Researcher: The target is thioredoxin from Bacteroidota: MALEITDANFEELVLKSDKPVLIDFWAEWCGPCRMVGPVVEELAKEYDGKAVIGKVNVDLNSGISAKYGIRNIPTLLYFKNGEVVDKQVGVVPKSALAAKLDAQM

The starting antibody Fv, with heavy (HC) and light (LC) chains each numbered sequentially, is: VH: QVQLVQSGAEVKKPGASVKVSCKAFGYDVTNSYMHWVRQAPGQGLEWVGWISFYTRNTRYAQKFQGRVTMTRDTSISTAYMELSRLRSDDTAVYYCARGGPGDIVNVFDYWGQGTMVTVSS VL: DIQMTQSPSSVSASVGDRVTIACQASQSVYNLLNWYQQRPGKAPQLLIYKASTLQSGVPSRFSGSGSGTDFTLTINSLQPEDFATYYCQQDFSDRLTFGGGTKLEIK

In silico complex, binder last:
Amino acid sequence: MALEITDANFEELVLKSDKPVLIDFWAEWCGPCRMVGPVVEELAKEYDGKAVIGKVNVDLNSGISAKYGIRNIPTLLYFKNGEVVDKQVGVVPKSALAAKLDAQM
Amino acid sequence: QVQLVQSGAEVKKPGASVKVSCKAFGYDVTNSYMHWVRQAPGQGLEWVGWISFYTRNTRYAQKFQGRVTMTRDTSISTAYMELSRLRSDDTAVYYCARGGPGDIVNVFDYWGQGTMVTVSS
Amino acid sequence: DIQMTQSPSSVSASVGDRVTIACQASQSVYNLLNWYQQRPGKAPQLLIYKASTLQSGVPSRFSGSGSGTDFTLTINSLQPEDFATYYCQQDFSDRLTFGGGTKLEIK
């Protein structure tokens, strides 16, 4: 299950992680986010112990969203060693998300 | 058991404003969305916008930007839609409609009875 | 905004007939397409969501199909109470839109 990432736990769970991190930025009203959400949950199961997979609700966490300039959702950010290393905007296949994540292993 | 009850019919002159209320019964509104949909006489359905009870965020159809304001009072389970600078083509029945739970917040699973707003000179 | 086009605008049919109503989106909405029934003088009622999922309490003679841009509502064995106007609505975009409606008249 993908982690709930908030303004309060972002530093500890994402920036200080020693594993690659994938973060899905979403909101309840976002139709395209509903297409991506299940794929992110699948990746969370498959990469358990290998990568940190999390989700940020942009309506509840404006701090993170502002820091990374999230203007469109869904946006997926890939982190390694506390820095953004890749980005995916919009609905894409699971294989595309997985390929970018594998590249950070 | 879910029920949405709207305020009564209104007759307004051009240039005035109207505020329609929608009181929810039979569920906890706290994490829900309320949509507003209108229907001019003999015409189809037209989405006006939504409000989140939780965040108070709103989204409006482009046509209504600058003229509509949606608010809510969670303590009395009531949502409001106010439309300003009324003109005769705003004459319509205005419905509130609940967004469904979970991943169907934009699916309208329960509707109010409608409020007729008539704008005439 | 995503434009939703329904066809036909009206249809006449007899009790027991099979009726189909089409809805086309101006761009892909995936399966995020809902159908509503509105009887004369009444508020709309949800029939189908996510293109093909029947709302609780809706008779099994109603079904929905399609994905992407092309969707169909089907009524098998039409009944007298099915006299109504039917609307599709996409919920993919952050601004929701309805089709123009299809009026079903029973002969």
């Amino acid at each position: 299950m993908a982690l709930e990432i908030t303004d309060a736990n972002f530093e500890e769970l994402v920036l200080k992680s020693d594993k690659p991190v994938l973060i899905d930025f979403w909101a309840e009203w976002c139709g395209p986010c509903r297409m991506v959400g299940p794929v992110v949950e699948e990746l969370a199961k498959e990469y358990d112990g290998k990568a940190v997979i999390g989700k940020v609700n942009v309506d509840l966490n404006s701090g993170i969203s502002a820091k990374y300039g999230i203007r469109n959702i869904p946006t997926l950010l890939y982190f390694k060693n506390g820095e953004v290393v890749d980005k995916q905007v919009g609905v894409v296949p699971k294989s595309a998300l997985a390929a970018k994540l594998d590249a950070q292993m | 058991q879910v029920q949405l009850v709207q305020s009564g019919a209104e007759v307004k002159k051009p240039g005035a404003s109207v505020k329609v209320s929608c009181k929810a019964f039979g569920y906890d509104v706290t994490n829900s969305y309320m949509h507003w949909v209108r229907q001019a006489p003999g015409q189809g359905l037209e989405w006006v916008g939504w409000i989140s009870f939780y965040t108070r965020n709103t989204r409006y159809a482009q046509k209504f930007q600058g003229r509509v304001t949606m608010t809510r009072d969670t303590s009395i389970s009531t949502a409001y839609m106010e439309l300003s600078r009324l003109r005769s083509d705003d004459t319509a029945v205005y419905y509130c409609a609940r967004g469904g739970p979970g991943d169907i917040v934009n699916v309208f699973d329960y509707w109010g009875q409608g409020t007729m707003v008539t704008v005439s000179s | 905004d995503i434009q939703m086009t329904q066809s036909p605008s009206s249809v006449s049919a007899s009790v027991g007939d099979r009726v189909t109503i089409a809805c086309q989106a101006s761009q892909s909405v995936y399966n995020l397409l809902n159908w509503y029934q509105q009887r004369p003088g009444k508020a709309p009622q949800l029939l189908i969501y996510k293109a093909s999922t029947l709302q609780s309490g809706v008779p099994s003679r109603f079904s929905g199909s399609g994905s992407g841009t092309d969707f169909t509502l089907t009524i098998n064995s039409l009944q007298p109470e099915d006299f109504a106007t039917y609307y599709c609505q996409q919920d993919f975009s952050d601004r929701l839109t309805f089709g123009g409606g299809t009026k079903l008249e029973i002969k």

Modeller: All structures and outcomes here are a model's predictions, plausible but unconfirmed by measurement.

Researcher: The first step changes HC Tyr33 to Arg, HC Trp50 to Met and LC Leu32 to Val. The originals touch target Glu28, Trp29, and Gly31 with Met35, respectively. Is this variant a stronger binder than the start?

Modeller: No, it is predicted to be far weaker, with no reliable pose. Losing two aromatic rings and shortening the leucine may remove too much packing.

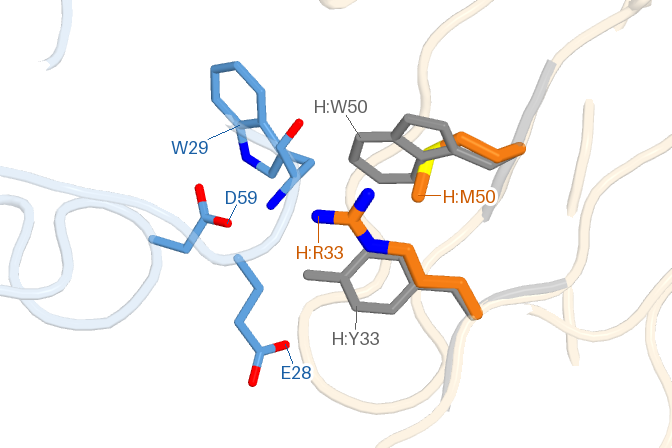
HC Tyr33 to Arg and Trp50 to Met, overlaid on the earlier pose, with old side chains gray, new ones orange and target Glu28, Trp29 and Asp59 blue. Throughout, dashed lines are the polar contacts of just the one model drawn; a bond that most other predictions lack is treated as absent in the text.

Researcher: HC Trp50 rests against target Trp29, and HC Val105 against target Glu28. Would HC Trp50 to Ser with HC Val105 to Ile bind more weakly or more strongly?

Modeller: Much more weakly, the model suggests. No clear arrangement emerges, perhaps because serine cannot replace tryptophan's broad face.

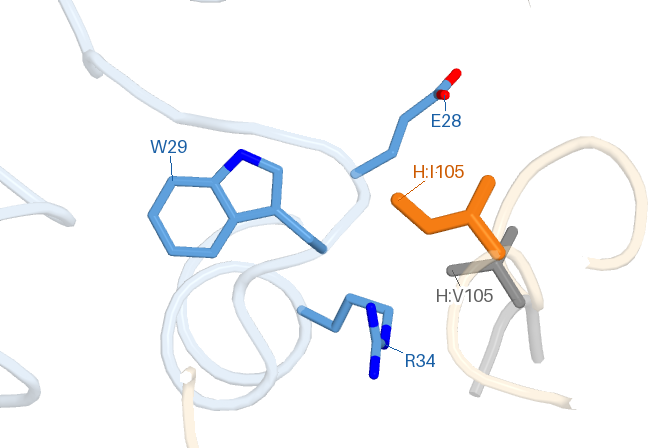
HC Val105 to Ile, near target Glu28, Trp29 and Arg34.

Researcher: Take HC Tyr33 to His, HC Arg59 to Leu and LC Phe92 to Trp. On the target, the tyrosine meets Glu28, the arginine grazes Trp29 and the phenylalanine covers Gly31 and Pro32. Tell me whether binding is affected.

Modeller: It seems so: predicted binding weakens sharply. The pose is uncertain, leaving no contacts to explain why.

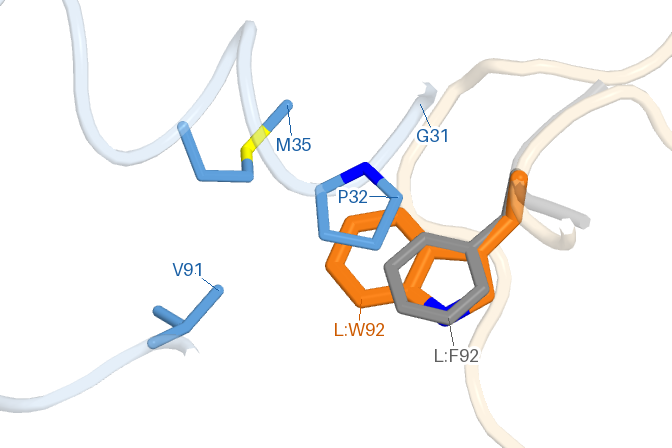
LC Phe92 to Trp, near target Gly31, Pro32 and Met35.

Researcher: HC Asn57 brushes target Asp59, and HC Asn106 hydrogen-bonds to target Trp29's backbone. Is changing both to Tyr predicted to be an improvement?

Modeller: No, a large step backward, without a dependable pose. A bulky ring may be unable to reproduce asparagine's short-range backbone bond.

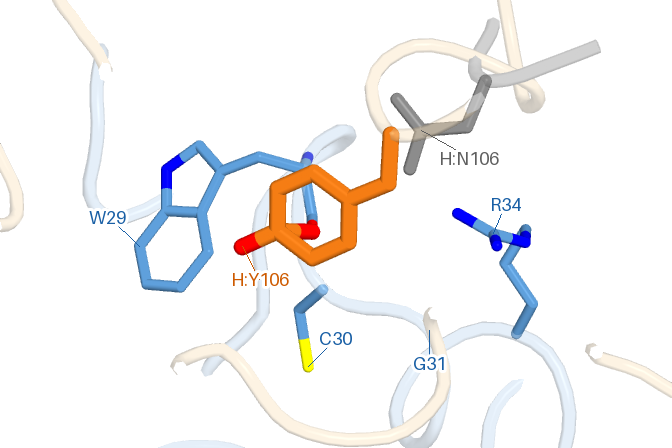
HC Asn106 to Tyr, near target Trp29, Cys30 and Gly31.

Researcher: HC Thr55 skims target Asp59, and HC Asp103 has a backbone hydrogen bond with target Arg34. Does HC Thr55 to Tyr with HC Asp103 to Trp favour binding or disfavour it?

Modeller: It strongly disfavours modelled binding. The antibody finds no convincing placement, possibly because two large rings crowd the site.

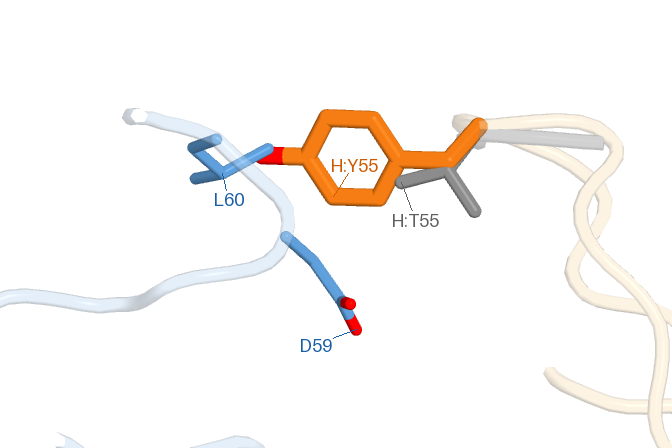
HC Thr55 to Tyr, overlaid on the earlier pose near target Asp59 and Leu60.

Researcher: HC Trp50 to Leu and HC Tyr54 to Val replace the rings against target Trp29 and Leu60. Is this a stronger binder?

Modeller: No, far weaker by prediction, with an unresolved pose. Both replacements are hydrophobic, so size and shape probably matter too.

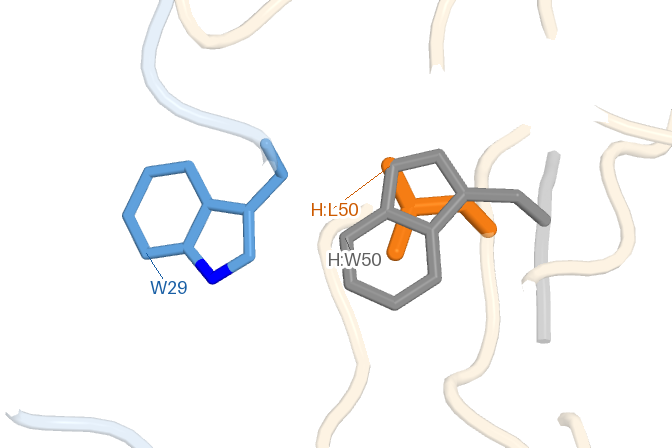
HC Trp50 to Leu, near target Trp29.

Researcher: Consider HC Tyr54 to Met, LC Tyr30 to Arg and LC Phe92 to Val. These rings contact target Leu60, Met35 with Val91, and Gly31 with Pro32, respectively. Would binding be weaker or stronger?

Modeller: Far weaker is the expectation, and no trustworthy pose forms. Stripping three rings from largely nonpolar patches is a plausible cause.

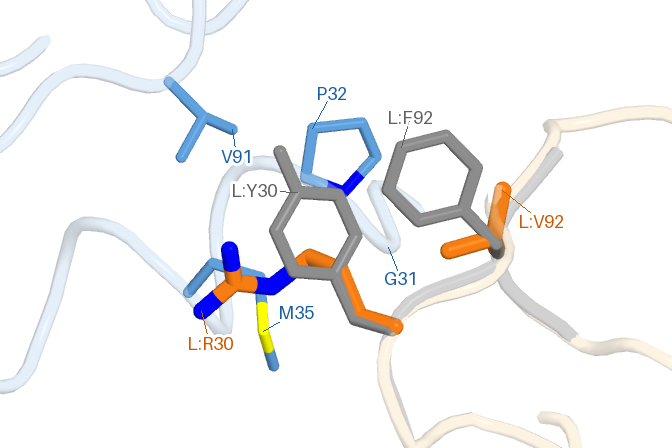
LC Phe92 to Val and Tyr30 to Arg, overlaid on the earlier pose near target Gly31, Pro32, Met35 and Val91.

Researcher: HC Asn57 only grazes target Asp59, while LC Phe92 covers target Gly31 and Pro32. Tell me whether HC Asn57 to Leu with LC Phe92 to Tyr affects binding.

Modeller: It seems to: predicted binding improves, making this the current lead. The leucine packs against target Asp59. The tyrosine keeps the ring's contacts and adds a backbone-to-backbone hydrogen bond with target Gly31, suggesting a subtly reseated loop. Either change could be responsible.

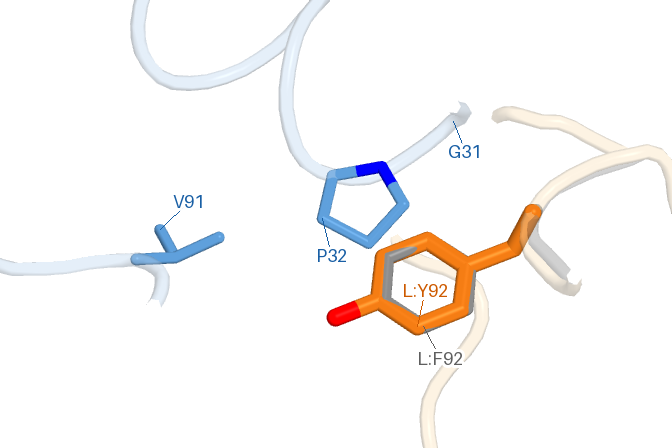
LC Phe92 to Tyr, near target Gly31, Pro32 and Val91.

Researcher: HC Asn31 has no stable target contact, and LC Asp94 lies against target Trp29. Is HC Asn31 to Lys with LC Asp94 to Glu predicted to improve on the current lead?

Modeller: Yes, an improvement, and both carry forward. The lysine makes no lasting contact and the glutamate still meets target Trp29, so the contacts don't explain the gain.

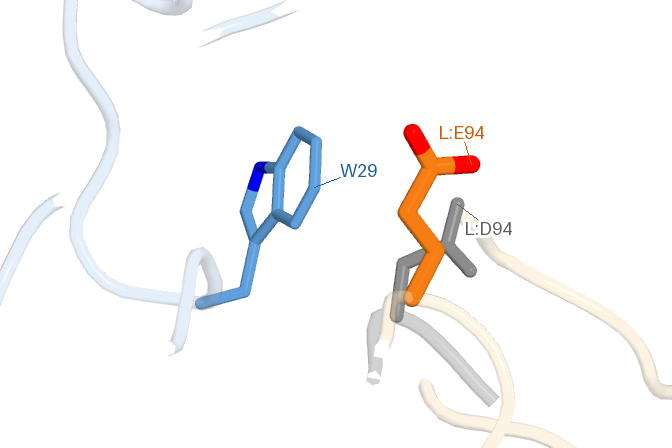
LC Asp94 to Glu, near target Trp29.

Researcher: HC Gly102 to Tyr and HC Ile104 to Leu alter residues without steady target contacts. Does the pair favour binding or disfavour it?

Modeller: Disfavours it, in the model. Neither new side chain engages the target, so the cause is unclear.

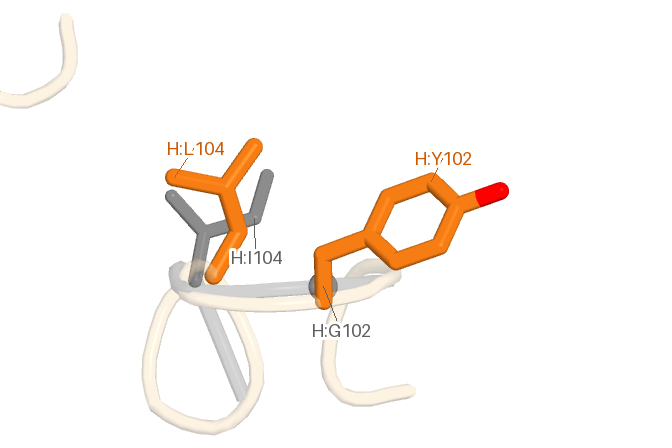
HC Gly102 to Tyr and Ile104 to Leu, with no target residue close enough to draw.

Researcher: Now HC Gly102 to Tyr comes with LC Leu32 to Met and LC Asp91 to Glu. The glycine is unengaged, the leucine touches target Gly31 and Met35, and the aspartate holds target Arg34 by a salt bridge and backbone hydrogen bond. Is this a stronger binder?

Modeller: No, it is computed to be weaker. The tyrosine grazes target Glu28, the methionine adds target Arg34, and HC Thr55 settles against target Asp59. The longer glutamate keeps the salt bridge but loses the hydrogen bond, which may outweigh those gains.

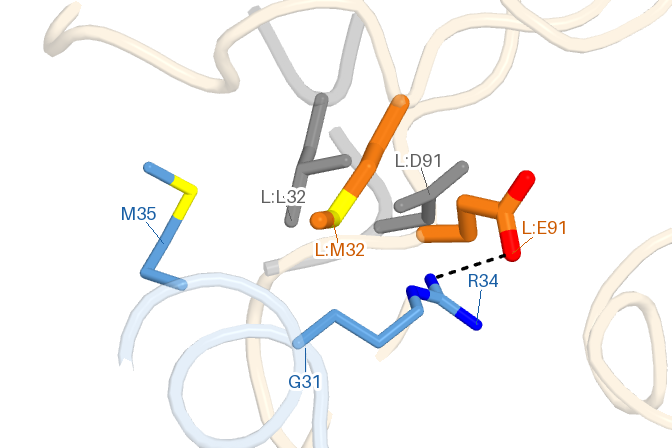
LC Leu32 to Met and Asp91 to Glu, near target Gly31, Arg34 and Met35.

Researcher: In the current lead, HC Arg59 leans on target Trp29 and LC Tyr30 on target Met35. Would HC Arg59 to Trp with LC Tyr30 to Met weaken or strengthen binding?

Modeller: Weaken it greatly, by prediction, leaving no settled pose. Rigid tryptophan may not fit where arginine bends, or the tyrosine ring may be missed.

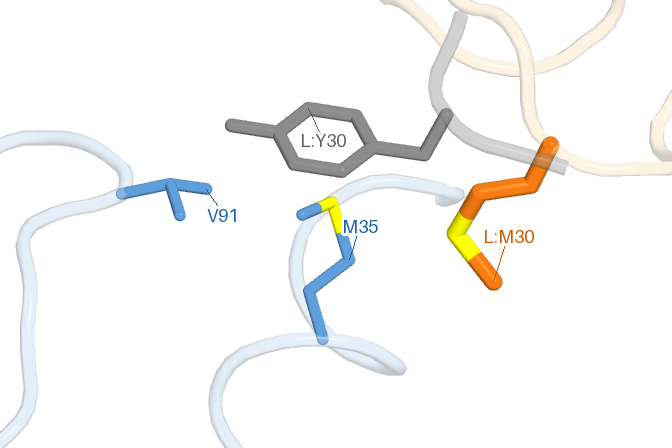
LC Tyr30 to Met, near target Met35 and Val91.

Researcher: Take HC Arg59 to Tyr, LC Leu32 to Ile and LC Tyr92 to Arg. The originals meet target Trp29, Gly31 with Met35, and Gly31 with Pro32, respectively. Tell me whether binding is affected.

Modeller: It seems so: modelled binding falls steeply, and the placement is unreliable. Trading the ring over target Pro32 for a charge could contribute.

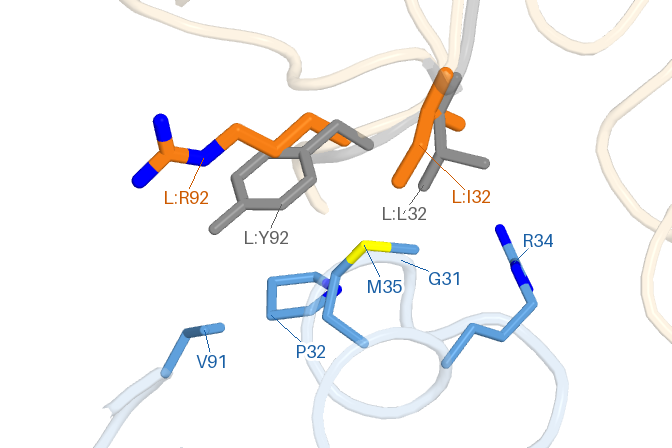
LC Tyr92 to Arg and Leu32 to Ile, overlaid on the earlier pose near target Gly31, Pro32 and Met35.

Researcher: Consider HC Gly102 to Tyr, HC Asp103 to Pro and LC Leu32 to Met. The glycine lacks steady contact, the aspartate has a backbone hydrogen bond with target Arg34, and the leucine touches target Gly31 and Met35. Is an improvement predicted?

Modeller: Yes, and this becomes the current lead. The tyrosine packs against target Trp26 and Glu28, while the methionine adds target Arg34, which the proline merely brushes. The same tyrosine and methionine fare worse alongside LC Glu91 without proline. Proline's rigidity may therefore position the ring, though keeping LC Asp91 could also matter.

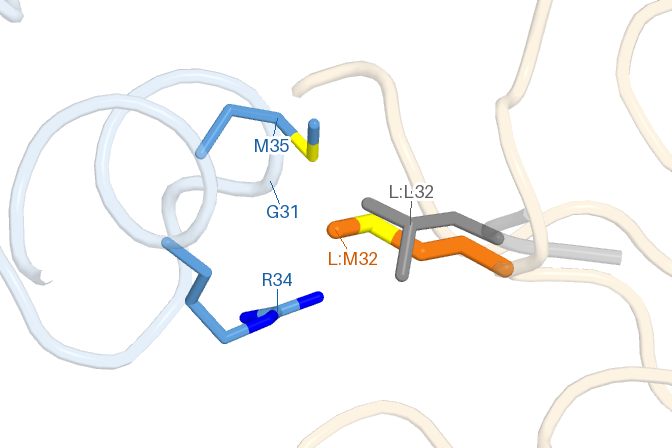
LC Leu32 to Met, near target Gly31, Arg34 and Met35.

Researcher: HC Arg59 contacts target Trp29, and LC Met32 spans target Gly31, Arg34 and Met35. Does HC Arg59 to Ile with LC Met32 to Gln favour binding or disfavour it?

Modeller: It heavily disfavours predicted binding, with no credible pose. Polar glutamine may suit that patch poorly, and isoleucine lacks arginine's reach.

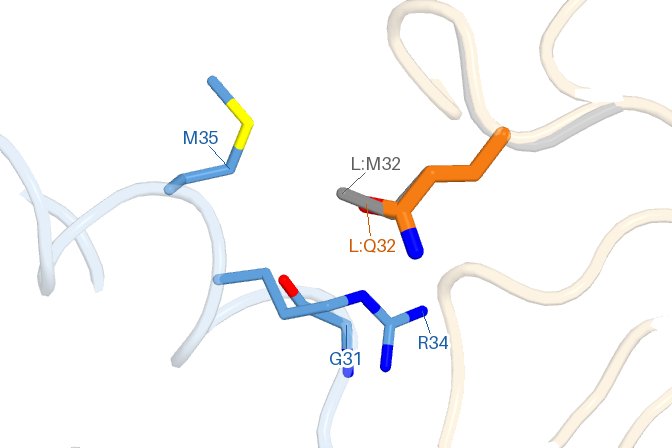
LC Met32 to Gln, overlaid on the earlier pose near target Gly31, Arg34 and Met35.

Researcher: HC Leu57 sits against target Asp59, and HC Tyr102 against target Trp26 and Glu28. Does changing both to Gly give a stronger binder?

Modeller: No, a far weaker one in the model. HC Gly57 loses contact and HC Gly102 only skims target Glu28. HC Tyr33 gains packing against target Trp29 but loses a hydrogen bond to target Glu28. Lost surface and looser loops probably both hurt.

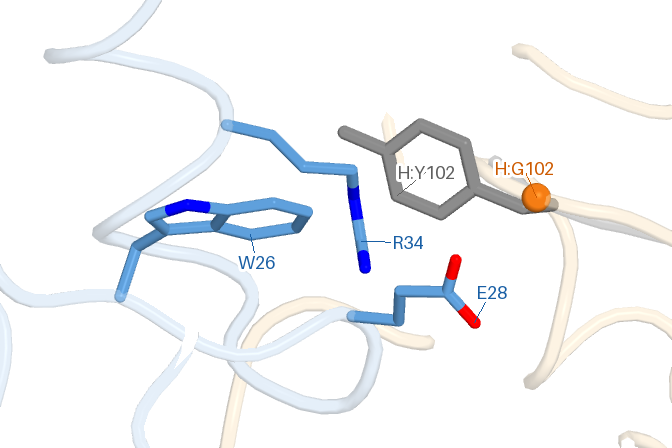
HC Tyr102 to Gly, near target Trp26, Glu28 and Arg34.

Researcher: HC Leu57 to Asn and HC Pro103 to Glu replace packing against target Asp59 and a faint touch on target Arg34. Would binding be weaker or stronger?

Modeller: Much weaker, the model suggests. The asparagine hardly reaches target Asp59. The glutamate lies against target Arg34, but HC Tyr102 loses its packing against target Trp26 and Glu28, consistent with proline positioning that ring.

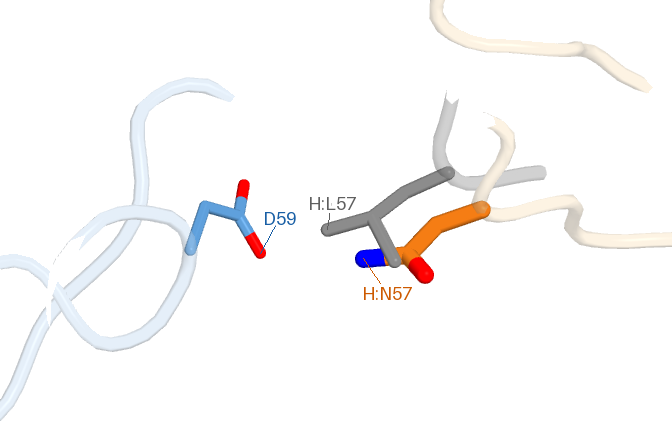
HC Leu57 to Asn, near target Asp59.

Researcher: Which design is best overall?

Modeller: The current lead, predicted to bind far better than the start. It carries HC Lys31, Leu57, Tyr102 and Pro103, plus LC Met32, Tyr92 and Glu94: VH: QVQLVQSGAEVKKPGASVKVSCKAFGYDVTKSYMHWVRQAPGQGLEWVGWISFYTRLTRYAQKFQGRVTMTRDTSISTAYMELSRLRSDDTAVYYCARGGPYPIVNVFDYWGQGTMVTVSS VL: DIQMTQSPSSVSASVGDRVTIACQASQSVYNMLNWYQQRPGKAPQLLIYKASTLQSGVPSRFSGSGSGTDFTLTINSLQPEDFATYYCQQDYSERLTFGGGTKLEIK

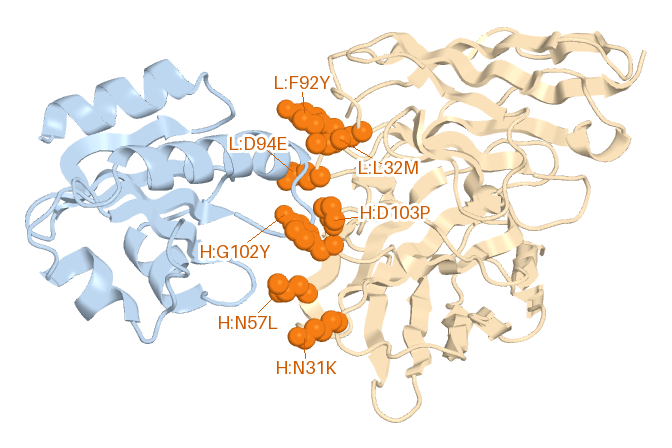
The whole final complex, with the target pale blue, the binder pale orange and changed side chains as orange spheres.

Researcher: What does this target want from a binder?

Modeller: The predictions favour surrounding target Trp29 with aromatic HC Trp50, compact HC Val105, long HC Arg59 and LC Glu94, and a hydrogen bond from HC Asn106. They favour rings at HC 33 and 102 around target Glu28, HC 54 on target Leu60, LC 30 on target Met35, and LC 92 over target Gly31 and Pro32. Short, acidic LC Asp91 and flexible, nonpolar LC Met32 suit target Arg34. HC Leu57 supplies packing at target Asp59, and HC Pro103 probably shapes its loop.

They argue against shrinking the aromatic contacts, replacing HC Arg59 or putting bulky rings at HC 103 and 106. Every step combines changes, so each single-position preference remains an inference.